# Nanobody design against a bacterial HEPN domain-containing protein

Target HEPN domain-containing protein: MRPIDKNLAEWKSSLCGSVDVGGLYSRNAIAHKWKAPFRSLTLREIVAWRTQDLLEQSLLLYDTNHLLGARILLRSAFETVSVLIYINQLTRKVLSGKLDFHEFSEKTSILLLGSRDSSTMHKAINIVTVIEKCDARYPGLKDLYASLSESAHPNYEGTCIGYSVVDRKNYITTFSNRWKALYSKSHIQNIELCTTVFYSEYNEEWPDAFEDLELWITQNDDKLEATK

Starting nanobody (both chains numbered sequentially): DVQLQESGGGSVQAGGSLTLSCTASGLFVAYLPLGWYRQAPGKERELIATINPGGRAKYKDSVQGRFIITRDNTGDNTKSTVTLQMNRLKPEDTAVYYCNTYSPVYNEETWGQGTRVTVSS

Structure prediction before any mutation:
């Protein structure tokens, strides 16, 4: 059994089945009058569920030699993890005074509930900007995401490189499925990168940011009530 | 595998300073938090400082303000160097100091071999 097989199975078995608002009130009655912490927790767990699902399927496609599909799903997994990264970035902005709490709360509402007005949906998160802002923390992540995006689009890489070789000397173009040859060596490692980024954001960054936010809300509750 | 190697231990008089270093190597090790632990003679191993990949540090109360942990992740995501600057050392700081991390890739906790610090009165 590969380490990644065990990792994904343990992740699946550990997925949070429910979130209890009453439990949050018991933890901190002042902080949890406000909906943003609950939405943050809910989004964290949704990211955990969606990322595990996508990585498991990406691995299945890899194992059955469907490398293009495996890469497309891996890209989606990184985009999913970017939602959690974004929440952690926004929370730190609130704590530093660079983002108004009520604006933060609105952003968590849009992320969790979506927009029924499709004209605002794709502005909820700028994934490229989120990944660029954390490149110093995760060196190589930006370049990998760009590479996965090139594979996912019907562009030069997604069509010509993936399916043809040109022999300019003999004026012959040969068609074949080249995705396995191009990308099979790195795919498992790239899944492992995604799990490592997720681990850092889910187990390290989010818990610290969440506790700091609870304390901050408690210290600022009167001001927050006056400005709602 | 993740590999951790501590260095910089030695003997100093109380009030002195030492700098410990941990060189970490391994797949995606630059993305992992690193921790410093110490074990005094006859005592259990204790966590004294951690640093996340972004450089945010946490300290045990007994070393807060005296110890400074910093991290260099420049370039390669397979390498990281963490430095523990220990100032105003006390005889109570005498211990073997260990660097530690957990790797999700290998599903295992990794420890260095330790470096000894002796602080004399």
């Amino acid at each position: 059994m590969r380490p990644i097989d065990k990792n994904l199975a343990e992740w699946k078995s550990s997925l949070c089945g429910s979130v209890d608002v009453g439990g949050l009130y018991s933890r901190n009655a002042i902080a949890h009058k406000w909906k943003a912490p609950f939405r943050s927790l809910t989004l964290r767990e949704i990211v955990a569920w969606r990322t595990q699902d996508l990585l498991e399927q990406s691995l299945l496609l890899y194992d059955t030699n469907h490398l293009l599909g495996a890469r497309i799903l891996l890209r989606s997994a990184f985009e999913t993890v970017s939602v959690l990264i974004y929440i952690n970035q926004l929370t730190r902005k609130v704590l530093s005074g660079k983002l108004d709490f009520h604006e933060f709360s609105e952003k968590t509402s849009i992320l969790l509930l979506g927009s029924r007005d499709s004209s605002t949906m794709h502005k909820a998160i700028n994934i490229v900007t989120v990944i660029e802002k954390c490149d110093a923390r995760y060196p190589g992540l930006k370049d990998l995401y760009a590479s996965l995006s090139e594979s996912a689009h019907p562009n030069y890489e997604g069509t010509c490189i993936g399916y043809s070789v040109v022999d300019r000397k003999n004026y012959i173009t040969t068609f074949s499925n080249r995705w396995k040859a191009l990308y099979s060596k790195s795919h498992i490692q790239n899944i492992e990168l995604c799990t490592t980024v997720f681990y850092s954001e889910y187990n390290e960054e989010w818990p610290d940011a969440f506790e700091d936010l609870e304390l901050w809300i408690t210290q600022n509750d009167d001001k927050l009530e006056a400005t709602k | 595998d993740v590999q951790l190697q501590e260095s910089g231990g030695g003997s100093v008089q109380a009030g002195g300073s030492l700098t410990l270093s941990c060189t970490a190597s391994g797949l995606f090790v630059a993305y992992l938090p690193l921790g410093w632990y110490r074990q005094a003679p006859g005592k259990e191993r204790e966590l004294i400082a951690t640093i996340n990949p972004g450089g945010r540090a946490k300290y045990k109360d007994s070393v807060q303000g005296r110890f400074i942990i910093t991290r260099d992740n420049t370039g390669d995501n397979t390498k990281s160097t963490v430095t523990l600057q220990m100032n105003r050392l006390k005889p109570e700081d005498t211990a073997v100091y260990y660097c530690n991390t957990y790797s999700p890739v290998y599903n295992e906790e990794t420890w260095g071999q330790g470096t000894r610090v002796t602080v004399s009165s």

All structures and binding effects here are computed predictions, not measurements.

## CDR1 and the target surface around P139

The first variant is Y31A/P33L/G54W. Binder Y31 lies against target Y138, P139, L193, T196 and V197 and hydrogen-bonds to the P139 backbone. P33 touches target E204, and G54 grazes R137. After these changes, the binder is predicted to hold on far more loosely than the starting design. No reliable binding arrangement emerges. Losing the tyrosine ring is a plausible cause, though the other changes could contribute.

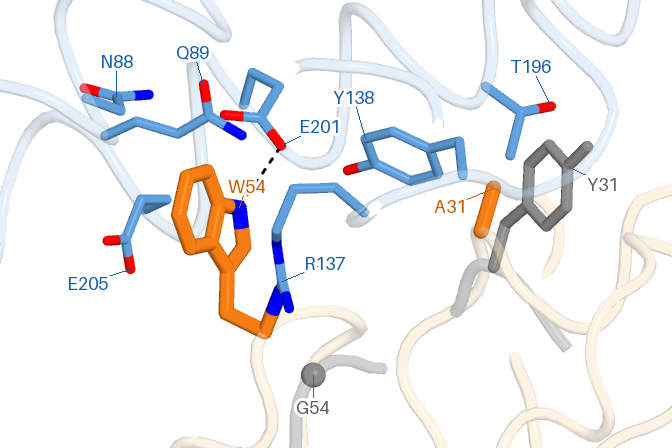
Y31A and G54W near target R137, Y138 and T196, with old side chains gray, new ones orange and target residues blue. Throughout, dashed lines are the polar contacts of just the one model drawn; a bond that most other predictions lack is treated as absent in the text.

Y31H/Y102G/N107R changes that tyrosine alongside two CDR3 residues: Y102, which rests on target Y199, and N107, which brushes E10. Its predicted binding is much weaker than that of the running best, still the starting design. Its placement is again uncertain. Histidine may suit the largely nonpolar patch poorly, and glycine leaves nothing to cover Y199.

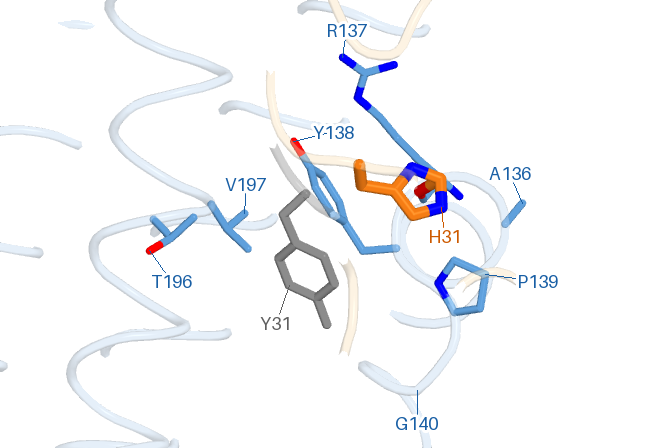
Y31H beside target Y138, P139, T196 and V197.

## CDR2 and the acidic patch

Binder N52 hydrogen-bonds to target E205. Introduce N52L and you get a predicted improvement in binding, making this the running best. Leucine lies against target E204 and E205, probably covering their nonpolar stems. CDR1 contacts shift too: binder F28 and L32 reach target T196, while Y31 trades T196 and V197 for a backbone hydrogen bond to S200. Framework N77 loses its bond to target P139.

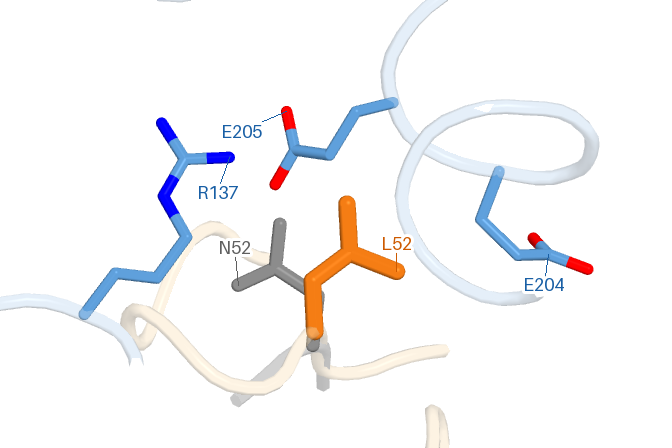
N52L beside target E204 and E205.

L52T/Y102L/S103D replaces that leucine, the ring against target Y199, and a serine with no steady partner. Incorporating these changes is expected to reduce affinity sharply. The model finds no convincing fit, so the cause is unclear, but both contacting side chains get smaller.

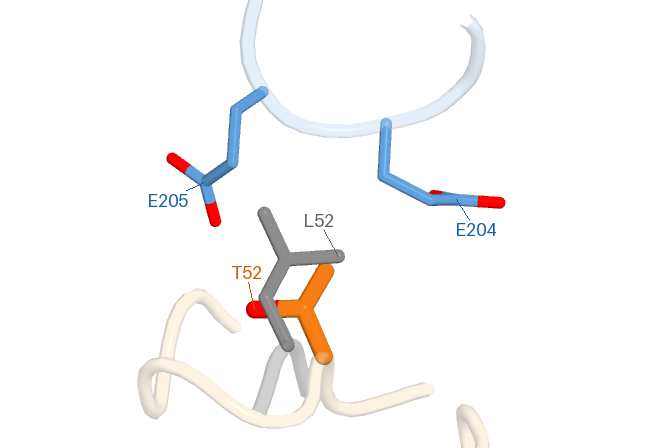
L52T beside target E204 and E205.

Next is P33Y/P53Y/N107Y. Binder P33 now touches target S200 and E204, P53 touches Y138 and S200, and N107 grazes K6 and E10. This variant may well bind less tightly than the running best, going by the prediction. Y33 keeps E204, Y53 contacts Y138 and R137 and hydrogen-bonds to the R137 backbone, and Y107 meets K6, N7 and E10. Losing both S200 contacts, or the prolines' rigidity, may outweigh these additions.

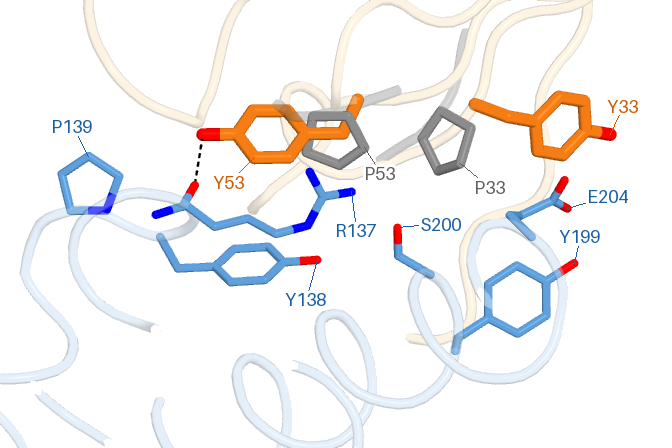
P53Y and P33Y near target R137, Y138, S200 and E204.

P33K/Y106K replaces the proline by target S200 and E204, plus a CDR3 tyrosine with no steady contact. After these changes, the modelled binder holds on more tightly and becomes the running best. K33 touches E204, while K106 has no steady partner yet. Added positive charge may suit this acidic surface, although no new salt bridge appears. Binder Y31 regains target T196 and V197, P53 reaches R137, and the CDR1 contacts gained with N52L disappear.

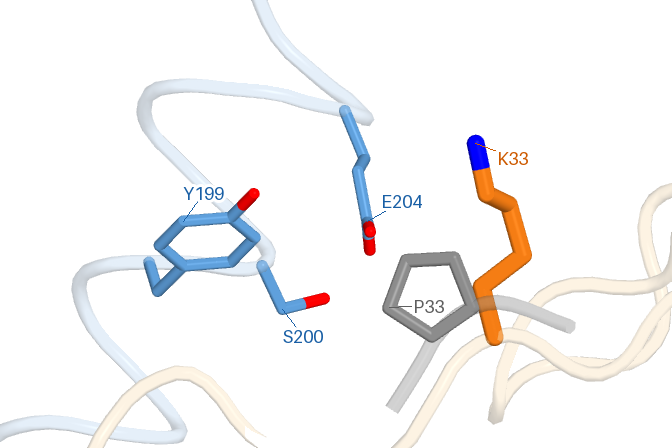
P33K near target Y199, S200 and E204.

In G54Q/K58V/P104F, the outgoing glycine grazes target R137, K58 forms a salt bridge with D208, and P104 rests on Y199 with its backbone hydrogen-bonded to N7. Predicted binding is far weaker than that of the running best. No dependable complex is modelled. Valine cannot keep the salt bridge, and the larger residues may crowd the interface.

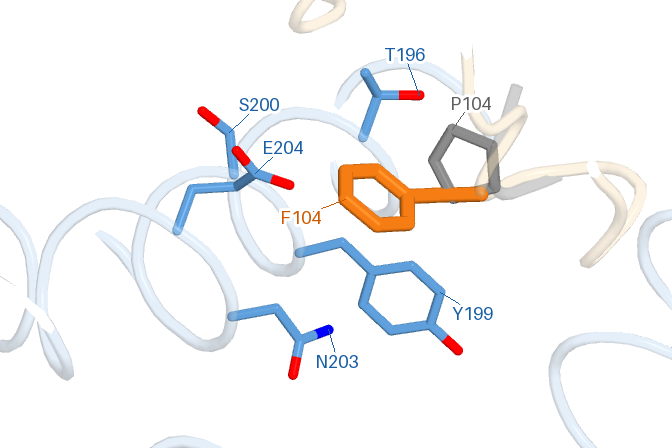
P104F near target T196, Y199 and S200.

Binder Y31 sits on its patch around target P139, while R56 forms salt bridges with E205 and D208 despite touching the like-charged R92. Introduce Y31R/R56K and you get a steep predicted decline in binding. The binder has no well-defined position. Arginine probably suits the tyrosine's nonpolar surroundings badly, and lysine may not span both acids.

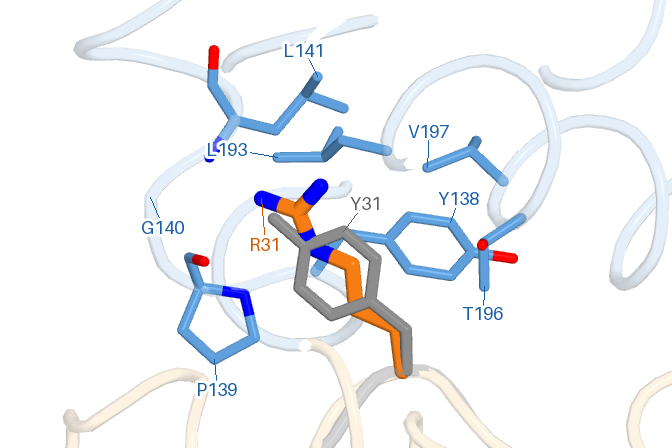
Y31R, laid onto the earlier design's pose, near target Y138, P139, L193 and V197.

## The loops along the target helix from Q189 to Y199

F28S/L32R/Y102F changes a ring lying on target Q189, E192 and L193, a leucine grazing T196, and the tyrosine on Y199. Incorporating it is predicted to boost affinity, so it becomes the running best. S28 contacts T196, R32 only brushes it, and F102 keeps Y199. Binder L27 gains target E192, and framework N73 and N77 reach P139 and L193, respectively. Removing the bulky F28 may let its neighbors settle closer, though this variant cannot separate the changes.

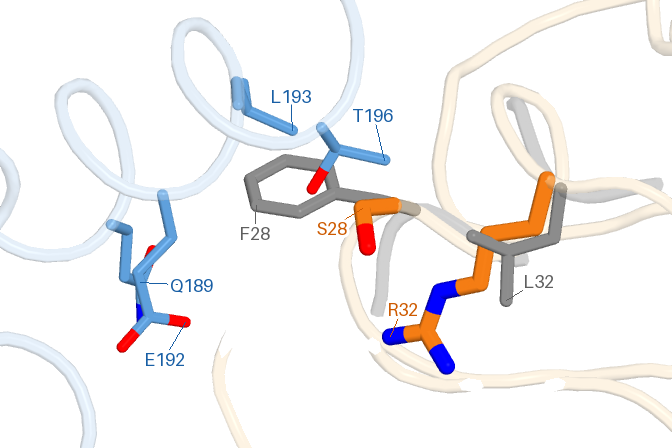
F28S and L32R near target Q189, E192, L193 and T196.

R32V/R56F/P104G removes the arginine brushing target T196, the arginine bridging E205 and D208, and the proline by N7 and Y199. The prediction is that this variant binds far less tightly than the running best. V32 still grazes T196, and F56 touches R92 and D208 without salt bridges. G104 loses the hydrogen bond and hardly reaches N7 or Y199, while binder L27, S28 and A30 also lose contacts. Lost charge pairing and a floppier CDR3 are both plausible causes.

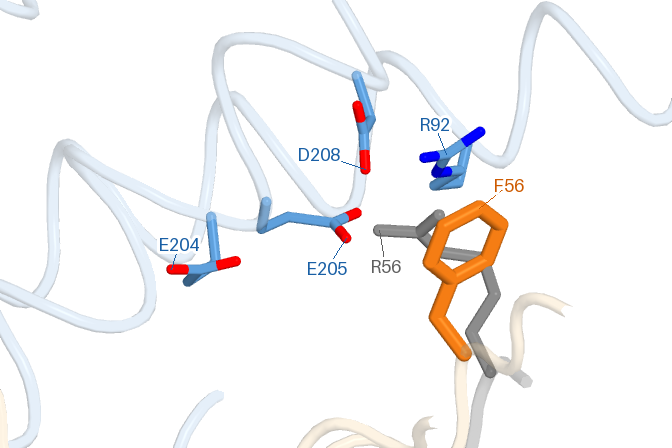
R56F near target R92, E205 and D208.

F102Y restores the hydroxyl to the ring against target Y199. After this change, the binder is expected to hold on about as tightly as the running best, which keeps F102. The contact persists, so the hydroxyl seems unimportant, and the earlier gain probably came from F28S, L32R or both.

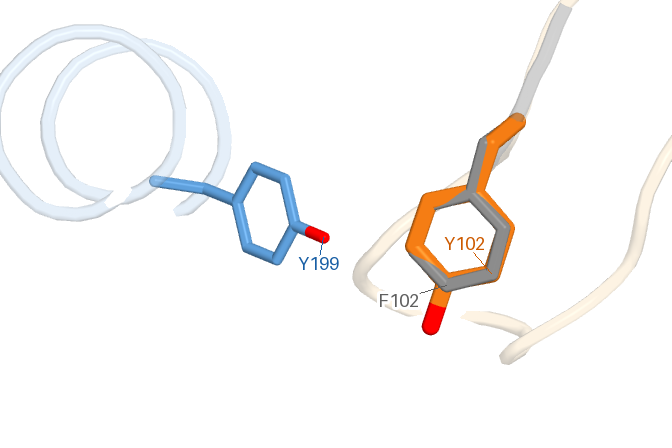
F102Y beside target Y199.

In S28N/F102L/N107R, the outgoing serine touches target T196, the ring touches Y199, and N107 has no steady partner. Computed binding is much weaker than that of the running best. N28 shifts to L193, L102 scarcely reaches Y199, and R107 forms a salt bridge with E10. Binder P104 gains target T196, but L27, Y31 and P53 each lose a contact. The new bridge apparently cannot offset the poorer packing.

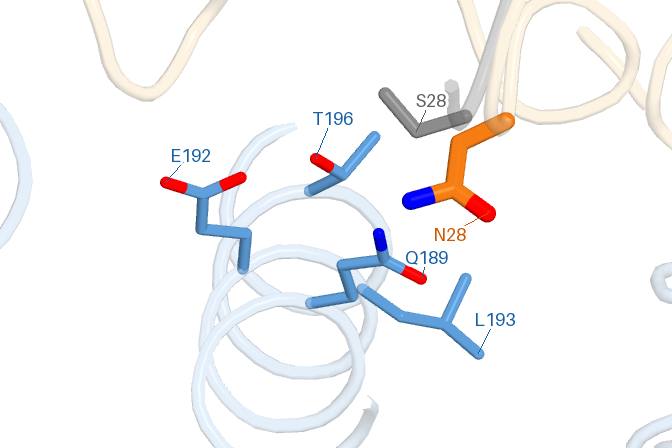
S28N near target L193 and T196.

Binder A30 touches target P139, K58 pairs with D208, and P104 meets N7 and Y199. Introduce A30P/K58R/P104I and you get a large predicted decline in binding. All three replacements keep those interactions, although binder L52 loses target E205, R56 loses R92 and N77 loses L193. The contacts do not readily explain so large a drop; moving prolines may alter loop shape.

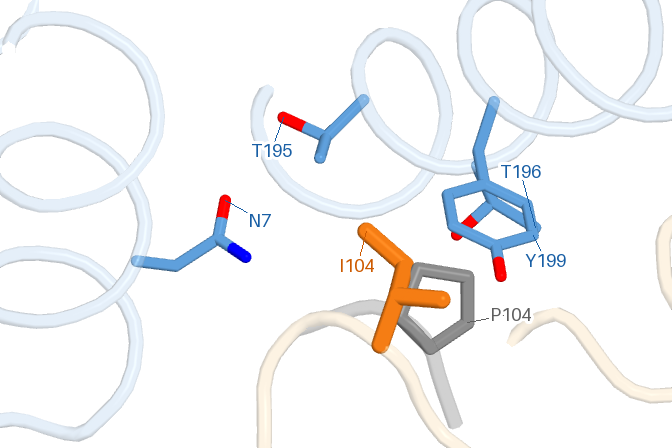
P104I near target N7, T196 and Y199.

Binder V105 nestles among target P3, I4, E192 and T195. Incorporating V105H is expected to reduce affinity greatly. Histidine hydrogen-bonds to E192 but gives up the other three partners, and binder N77 loses target L193. This single change suggests that a compact nonpolar fit is worth more here than a hydrogen bond.

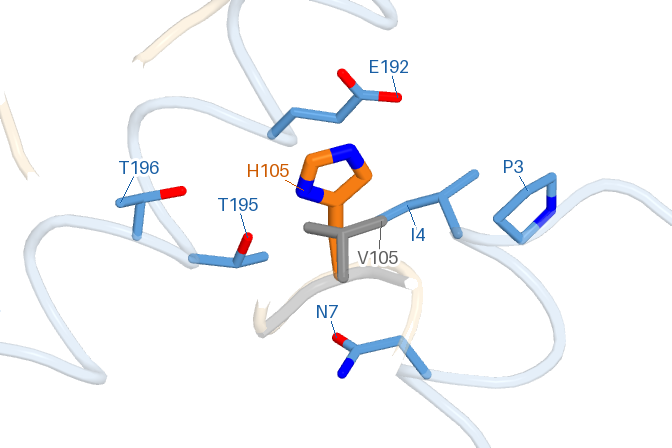
V105H among target P3, I4, E192 and T195.

L27T/S28A/G54S changes the leucine on target Q189, E192 and L193, the serine on T196, and the glycine near R137. In the model, this variant may well bind about as tightly as the running best, which stays in place. T27 keeps only Q189 and A28 grazes L193 and T196, while S54 contacts R137 and hydrogen-bonds to E205. The CDR2 gains may balance the CDR1 losses.

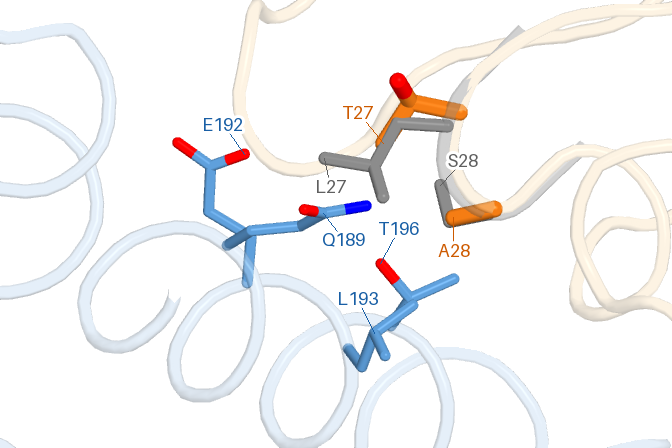
L27T and S28A near target Q189, E192, L193 and T196.

## What this target wants from a binder

The best design carries F28S/L32R/P33K/N52L/Y102F/Y106K. It is predicted to bind far better than the start, with a confidently modelled interface in which K106 touches target P3.

Final nanobody: DVQLQESGGGSVQAGGSLTLSCTASGLSVAYRKLGWYRQAPGKERELIATILPGGRAKYKDSVQGRFIITRDNTGDNTKSTVTLQMNRLKPEDTAVYYCNTFSPVKNEETWGQGTRVTVSS

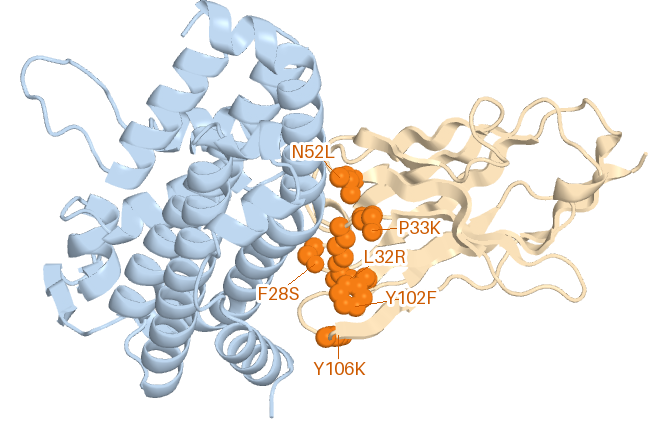
The final complex, with the target pale blue, the binder pale orange and side chains differing from the start as orange spheres.

The predictions favor tyrosine at binder position 31, covering the target patch from Y138 and P139 to L193, T196 and V197. At the target's acidic E204, E205 and D208, they favor leucine at binder position 52, with K33, R56 and K58 supplying positive charge. In CDR3, they favor phenylalanine or tyrosine at 102 against target Y199, proline at 104, and compact, nonpolar valine at 105. A small residue at binder position 28 appears sufficient.

Avoid histidine at 105, and be wary of replacing Y31, R56, P104 or the ring at 102, although those were only replaced alongside other changes. An extra hydrogen bond or salt bridge does not reliably make up for lost packing in these predictions.